Client: What is the target, and where does the binder sit?

Consultant: It is the 50S ribosomal protein L7ae from Lachnospiraceae, possibly just one domain. The binder, a nanobody, sits against helices and an adjoining loop. Everything I describe comes from structure prediction, so real binding may differ.

Client: I number each chain sequentially, without an antibody scheme.

The target sequence is: MRIRKLKSMLGIAAKAGKVESGGFCSENCIKSGKAFLVICAENASDRTKKTFKDMCAFRNVTYREVFDKDTLGHVIGKEERTSVAVKDEKIAAVILSLIDVQ

The starting nanobody is: QVQLQESGGGLVQAGGSLKLSCTASGLTFRITAMGWFRQIARKKREFVASIKVRTGSTNYLDSVKGRFIISRDDAKNTLYLQMNSLKPEDTAVYYCAAEVVYRIGGKDYYPLYWGQGTQVTVSS

Predicted structure:
Amino acid sequence: MRIRKLKSMLGIAAKAGKVESGGFCSENCIKSGKAFLVICAENASDRTKKTFKDMCAFRNVTYREVFDKDTLGHVIGKEERTSVAVKDEKIAAVILSLIDVQ
Amino acid sequence: QVQLQESGGGLVQAGGSLKLSCTASGLTFRITAMGWFRQIARKKREFVASIKVRTGSTNYLDSVKGRFIISRDDAKNTLYLQMNSLKPEDTAVYYCAAEVVYRIGGKDYYPLYWGQGTQVTVSS
Repeated sequence: MRIRKLKSMLGIAAKAGKVESGGFCSENCIKSGKAFLVICAENASDRTKKTFKDMCAFRNVTYREVFDKDTLGHVIGKEERTSVAVKDEKIAAVILSLIDVQ
Repeated sequence: QVQLQESGGGLVQAGGSLKLSCTASGLTFRITAMGWFRQIARKKREFVASIKVRTGSTNYLDSVKGRFIISRDDAKNTLYLQMNSLKPEDTAVYYCAAEVVYRIGGKDYYPLYWGQGTQVTVSS
């Protein structure tokens, strides 16, 4: 995982208005078909992680667990965040490649 | 309202096949996706497979990829799950699920509706 570039790209996506965050807003983004990538915080509860994982799987939305809640919120210019949904396909692909670096 | 009725469960030996069906009735034009979950005894329900109604896009649990095939017949409002190369680990109650869209007060809501479940038992 390329952490520095990943944090930067998430910040850029947020400034471009291509990110929804928080439980309700992320959930709506997934359900409405606007989400291309969902990131859930690693320290979210098991129930929360399972909820988002299943929601994404049923709708064929890419799902990852990255960062703690404080870090996830901070990189998008917010307070603590459990989840982030990326609304742009190209941006989501770049972020995903930075997460999945071997 | 949407109602879902599963069928096709039963007992089969390991390596065998079963085809599950799920027929939807009611406000079926509101269905945006359909899929299958399963509940293995004493475990939480887990996602198995899904298909989007409009695009036909599918997704599968990794452990069933290449063995299970989800499909849908639009004319019959019927969802299928062809289960091949069955393993004892596939033993579960299989539930049909449908995502249904409602618009209330200018907001869209996407509840899941569930069938009653059909038992699949794979013997060694």

Consultant: The site includes target N28, K31, S32, K50, D54, A57, F58 and R59 in helices, and N60 in the loop. Each mutant builds on the best design so far and is compared with it.

Client: What about K52Q, K107G and D108E? In CDR2, K52 lies against target R59 and hydrogen-bonds to its backbone. The other two, in CDR3, have no steady contact.

Consultant: The modelled interaction gets stronger, so all three carry forward. Q52 still rests on target R59 but bonds to the F58 backbone, and binder S50 gains a bond to the target A57 backbone. Removing a positive charge beside arginine may help, though no substitution is isolated.

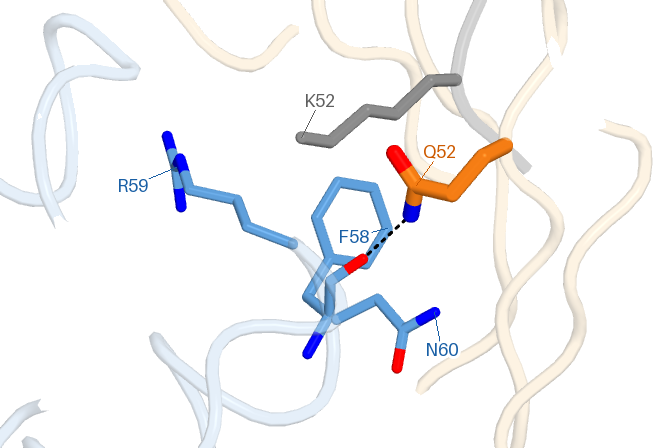
K52Q near target F58, R59 and N60, with the old side chain gray, the new orange and target residues blue. Here and below, any dashes link polar atoms that lie close in one sampled model; the text goes by what most predictions agree on, which may be fewer bonds.

Client: And E108F with L112W, both in CDR3? E108 has no stable partner, while L112 rests on target F58.

Consultant: This strengthens the modelled interaction, and both stay. W112 spreads over target K31, M55 and F58, while F108 grazes F24 and N28. Binder Q52 and Y110 gain hydrogen bonds to target R59 and K31, though binder S57 loses one to N60. Either substitution could be responsible.

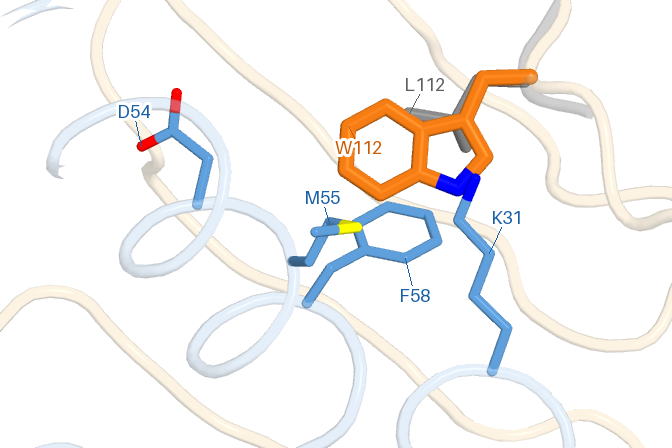
L112W near target K31, M55 and F58, with the old binder overlaid on the new pose.

Client: Q52M? The glutamine hydrogen-bonds to target R59 and the F58 backbone.

Consultant: The modelled interaction gets weaker. Methionine still lies against target R59 but loses those bonds, suggesting that this position needs a polar tip.

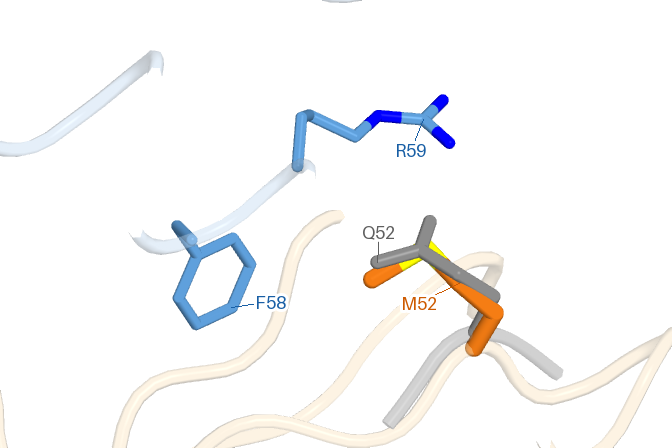
Q52M beside target F58 and R59.

Client: A33E with W112L? In CDR1, A33 touches target F58, and W112 covers K31, M55 and F58.

Consultant: The modelled interaction becomes much weaker, with no reliable pose. Leucine works at 112 in the starting design, so I suspect the glutamate, a charge pushed against an aromatic ring.

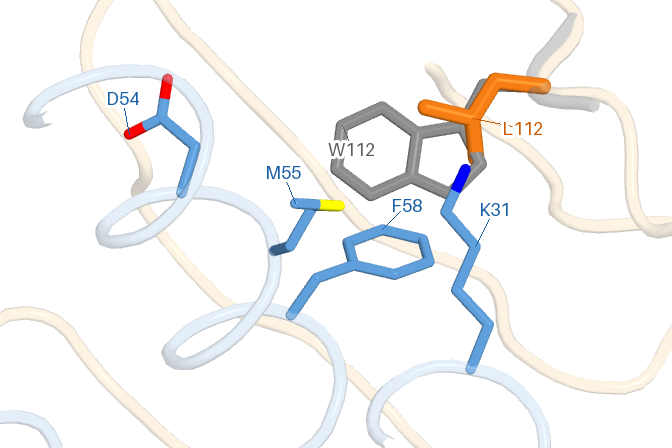
W112L on the earlier pose, near target K31, M55 and F58.

Client: A33P with Y110W? A33 meets target F58. In CDR3, Y110 lies on target K31 and S32, its backbone bonding to K31.

Consultant: The modelled interaction is about unchanged, so neither is kept. P33 skims target F58 and R59. W110 retains the backbone bond and rests on N28 and K31, so another aromatic seems acceptable.

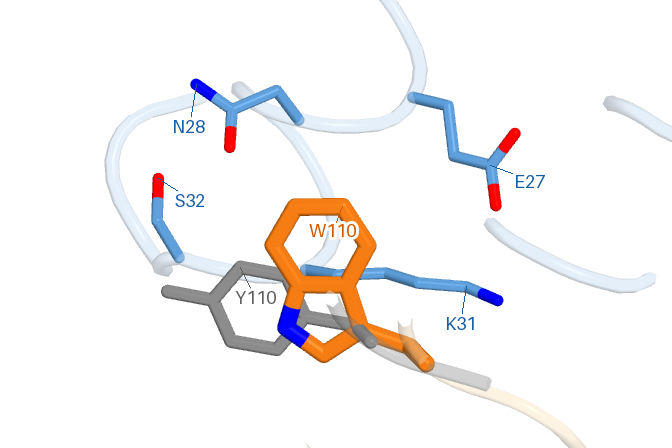
Y110W beside target N28, K31 and S32.

Client: What if Y110N replaces that ring over target K31 and S32?

Consultant: The modelled interaction weakens. Asparagine still touches target K31 but loses S32 and the backbone bond. A broad ring probably covers the lysine's hydrocarbon stem better.

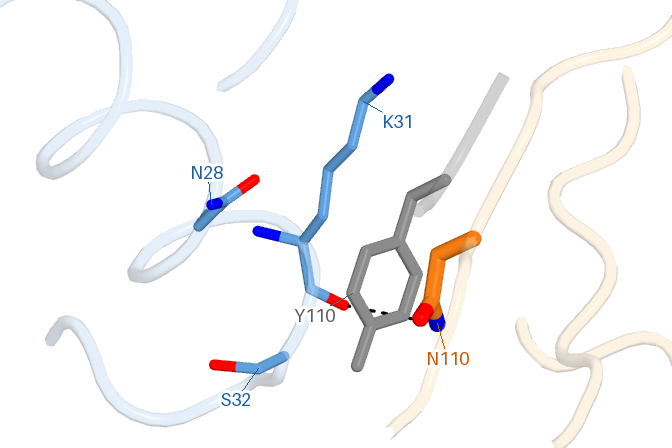
Y110N beside target N28, K31 and S32.

Client: F108W with Y110D? F108 brushes target F24 and N28, and Y110 covers K31 and S32.

Consultant: Here the modelled interaction gets far weaker. W108 only grazes target F24 and K31, and D110 hardly reaches K31 despite its opposite charge. Losing the ring at 110 is a plausible contributor.

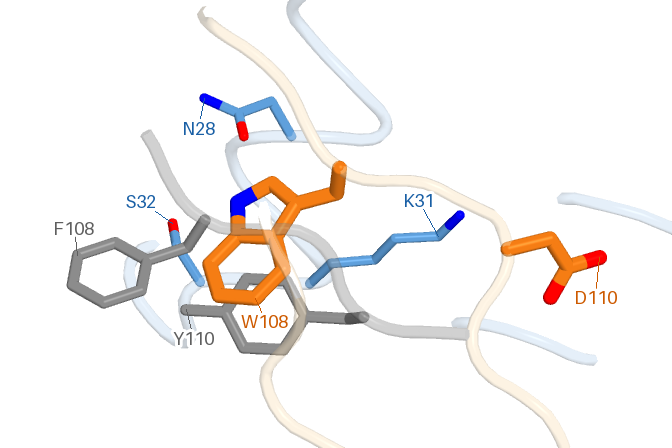
Y110D and F108W near target N28, K31 and S32, with the old binder overlaid on the new pose.

Client: N59L with E99P? Binder N59, in CDR2, bonds to the target A57 backbone and touches N60. E99, in CDR3, touches target K31 and forms a salt bridge with R59.

Consultant: The modelled interaction weakens sharply, leaving no dependable pose. Leucine cannot make that hydrogen bond, nor proline the salt bridge, so either loss could explain it.

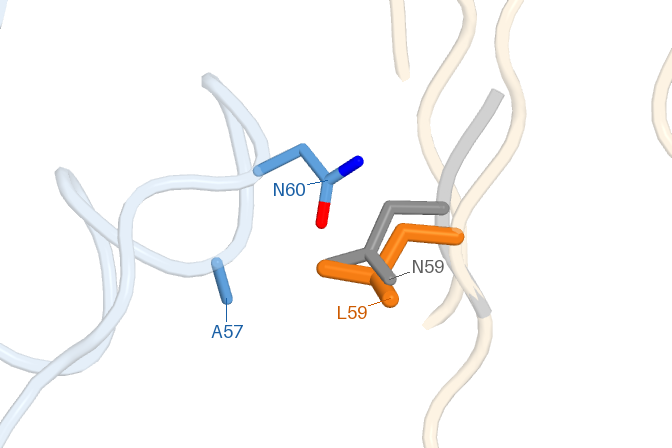
N59L near target A57 and N60.

Client: S50Y? This CDR2 serine sits against target F58 and bonds to its backbone.

Consultant: The modelled interaction is much weaker, and the placement becomes uncertain. Tyrosine is probably too large for such a close approach to the backbone.

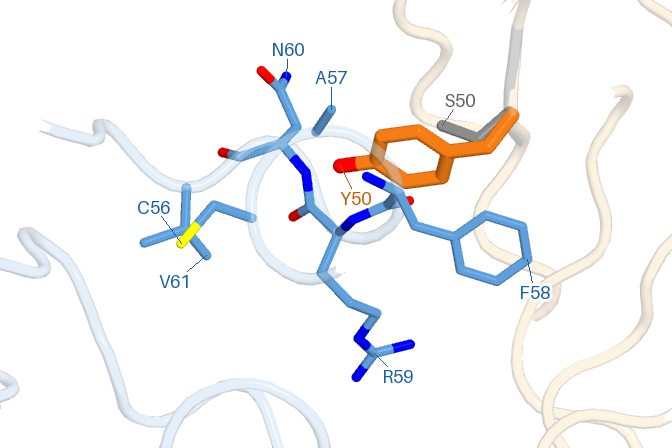
S50Y on the earlier pose, near target A57, F58 and R59.

Client: G35A, N59S and F108W? In CDR1, G35 grazes target F58. Binder N59 bonds to target A57, and F108 skims F24 and N28.

Consultant: They make the modelled interaction far weaker, with no trustworthy pose. Serine may fall short of target A57, or alanine may crowd F58, but the effects can't be separated.

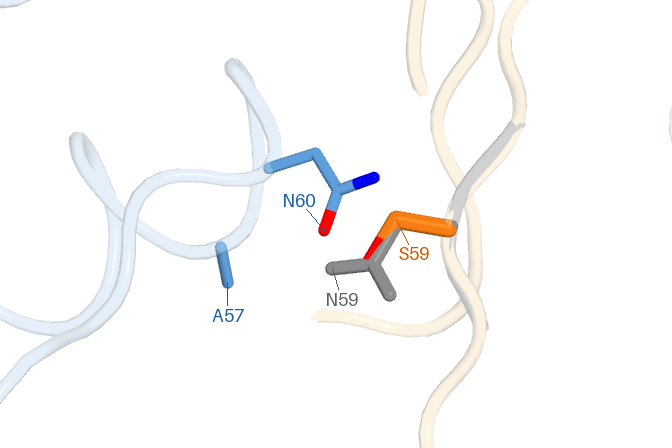
N59S on the earlier pose, near target A57 and N60.

Client: T32N with N59Q? Binder T32, in CDR1, brushes target R59, while binder N59 meets target A57 and N60.

Consultant: The modelled interaction gets much weaker, and no pose is convincing. Glutamine keeps the amide but adds a carbon, which may spoil the bonding geometry. T32N could also contribute.

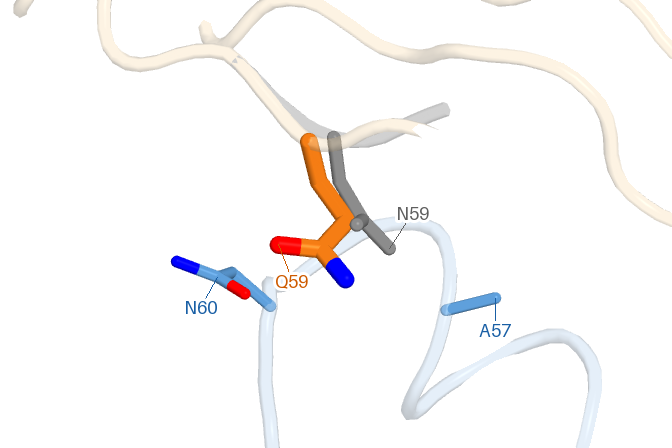
N59Q near target A57 and N60.

Client: A33K, S50R and T58S? Binder A33 and S50 both touch target F58, and binder T58, in CDR2, grazes target N60.

Consultant: The result is a far weaker modelled interaction without a settled pose. Long, positive side chains likely crowd target F58 and repel R59.

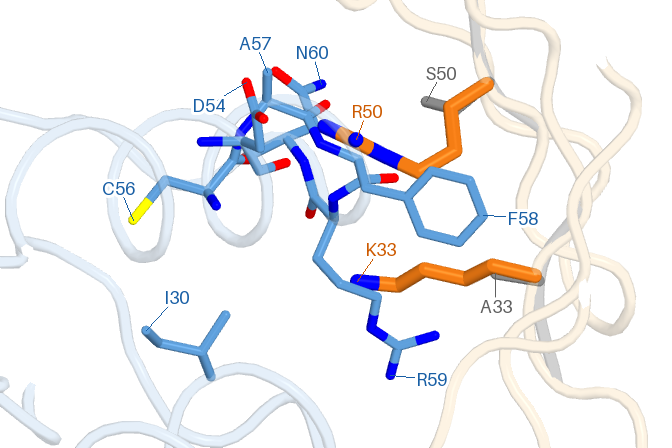
S50R and A33K on the earlier pose, around target F58 and R59.

Client: S57N with Y110G? Binder S57, in CDR2, lightly touches target N60, and Y110 lies across K31 and S32.

Consultant: The modelled interaction gets weaker. N57 still grazes target N60. G110 keeps the backbone bond to K31 but has no side chain to cover it, which suggests that the bond cannot replace the ring.

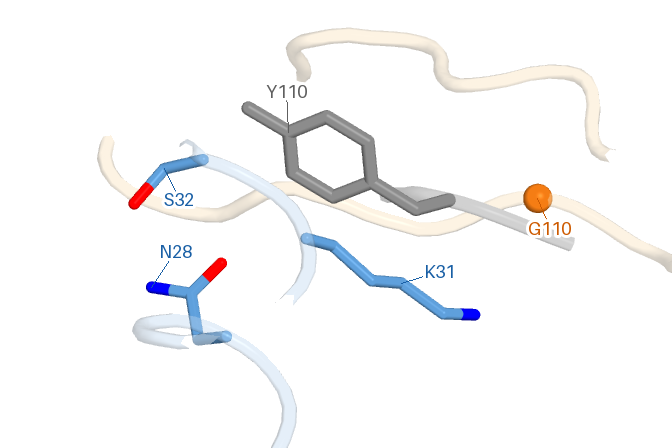
Y110G beside target N28, K31 and S32.

Client: G35N? The glycine only just reaches target F58.

Consultant: The modelled interaction becomes far weaker, with no reliable placement. Glycine probably leaves room for the target's ring, so even a faint contact can mark a constrained position.

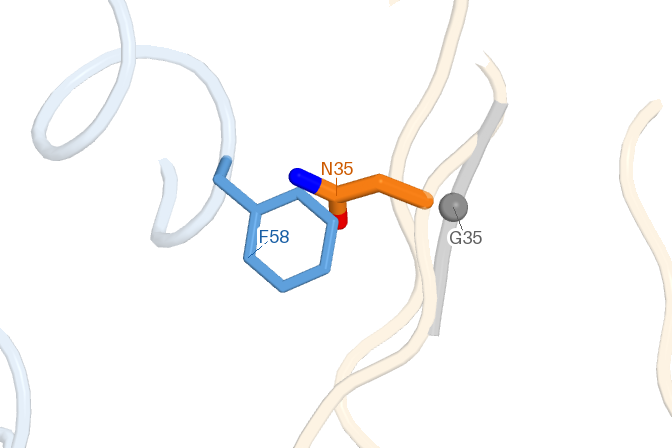
G35N on the earlier pose, beside target F58.

Client: W112N? The tryptophan lies against target K31, M55 and F58.

Consultant: The modelled interaction gets stronger, making this the best design so far. Asparagine merely brushes target K31, so the contacts don't explain the gain. The tryptophan's broad coverage appears dispensable.

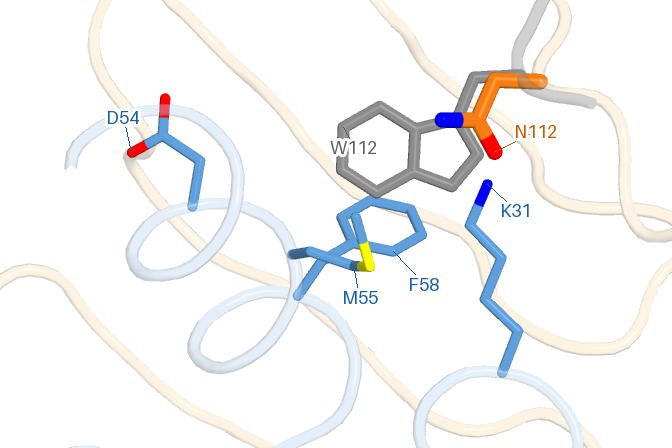
W112N near target K31, M55 and F58.

Client: T32R, N59H and E99M? Binder T32 grazes target R59, binder N59 bonds to target A57, and E99 pairs with R59.

Consultant: The modelled interaction weakens greatly, and the pose is unresolved. Removing the acid and adding a positive charge near target R59 may both hurt, as may replacing the asparagine.

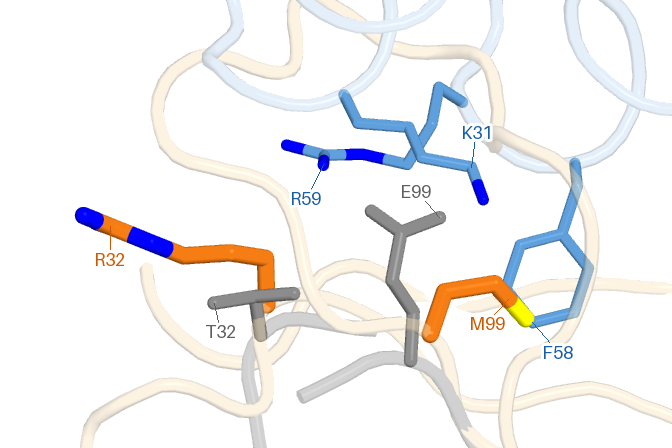
E99M and T32R on the earlier pose, near target K31, F58 and R59.

Client: N59Y alone, replacing the asparagine that meets target A57 and N60?

Consultant: The modelled interaction is far weaker, with no credible pose. This isolates the position and fits the other mutants there: asparagine's length and amide seem matched to the target backbone.

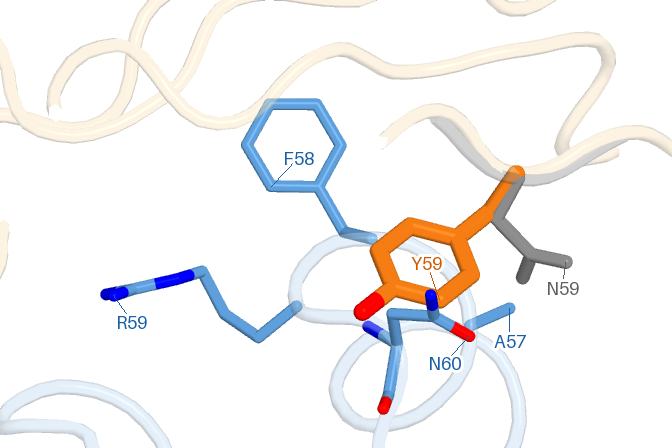
N59Y on the earlier pose, near target A57 and N60.

Client: T32D with Q52E? Binder T32 brushes target R59, and Q52 hydrogen-bonds to R59 and the F58 backbone.

Consultant: The modelled interaction gets much weaker. D32 forms a salt bridge with target K31, and E52 with R59, but the pose shifts. Framework residues F37, K44 and R45 lose contacts with target D54 and K50, perhaps outweighing the new charge pairs.

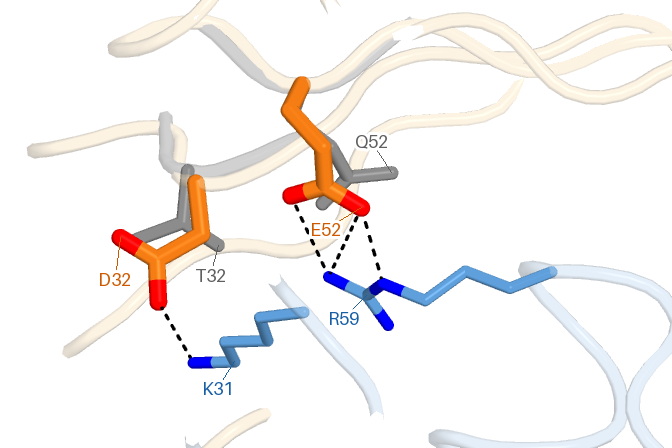
Q52E and T32D near target K31 and R59, with the old binder overlaid on the new pose.

Client: A33T with E99D? A33 rests on target F58, while E99 touches K31 and pairs with R59.

Consultant: They leave the modelled interaction far weaker and the pose undetermined. Aspartate may be too short for the salt bridge, or branched threonine may crowd target F58.

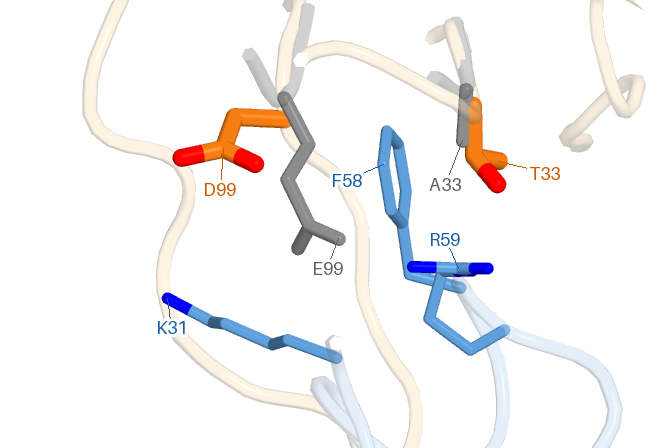
E99D and A33T on the earlier pose, near target K31, F58 and R59.

Client: Which design is best overall?

Consultant: The one with K52Q, K107G, D108F and L112N relative to the start. Its modelled interaction is far stronger, and its interface is confidently predicted.

Its sequence is: QVQLQESGGGLVQAGGSLKLSCTASGLTFRITAMGWFRQIARKKREFVASIQVRTGSTNYLDSVKGRFIISRDDAKNTLYLQMNSLKPEDTAVYYCAAEVVYRIGGGFYYPNYWGQGTQVTVSS

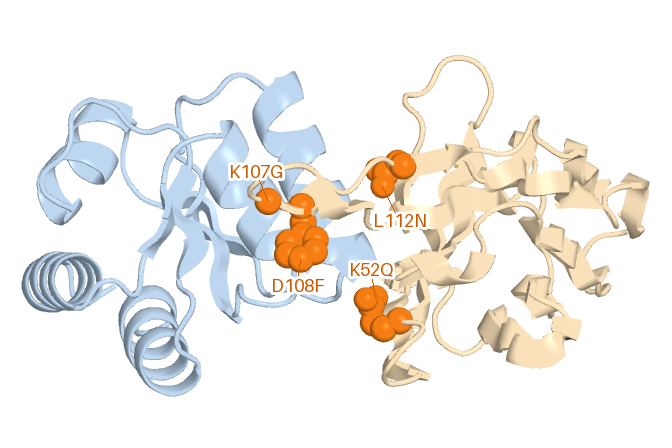
The final complex, with the target pale blue, the binder pale orange and side chains differing from the start as orange spheres.

Client: So what does this target want?

Consultant: The predictions favor a snug pocket for target F58, with binder F37 and F47 supplying aromatic walls and A33, G35, S50 and A97 staying small. They favor polar side chains at binder S50, Q52 and N59, bonding to the backbone of target A57 and F58. Binder E99 supplies the charge partner for target R59, an aromatic at 110 covers K31, and framework K44 and R45 hold target K50. Position 112 does well with a small polar residue.

The predictions argue against crowding target F58, replacing binder N59, losing the polar tip at 52 or the ring at 110, and adding charge pairs that displace the framework.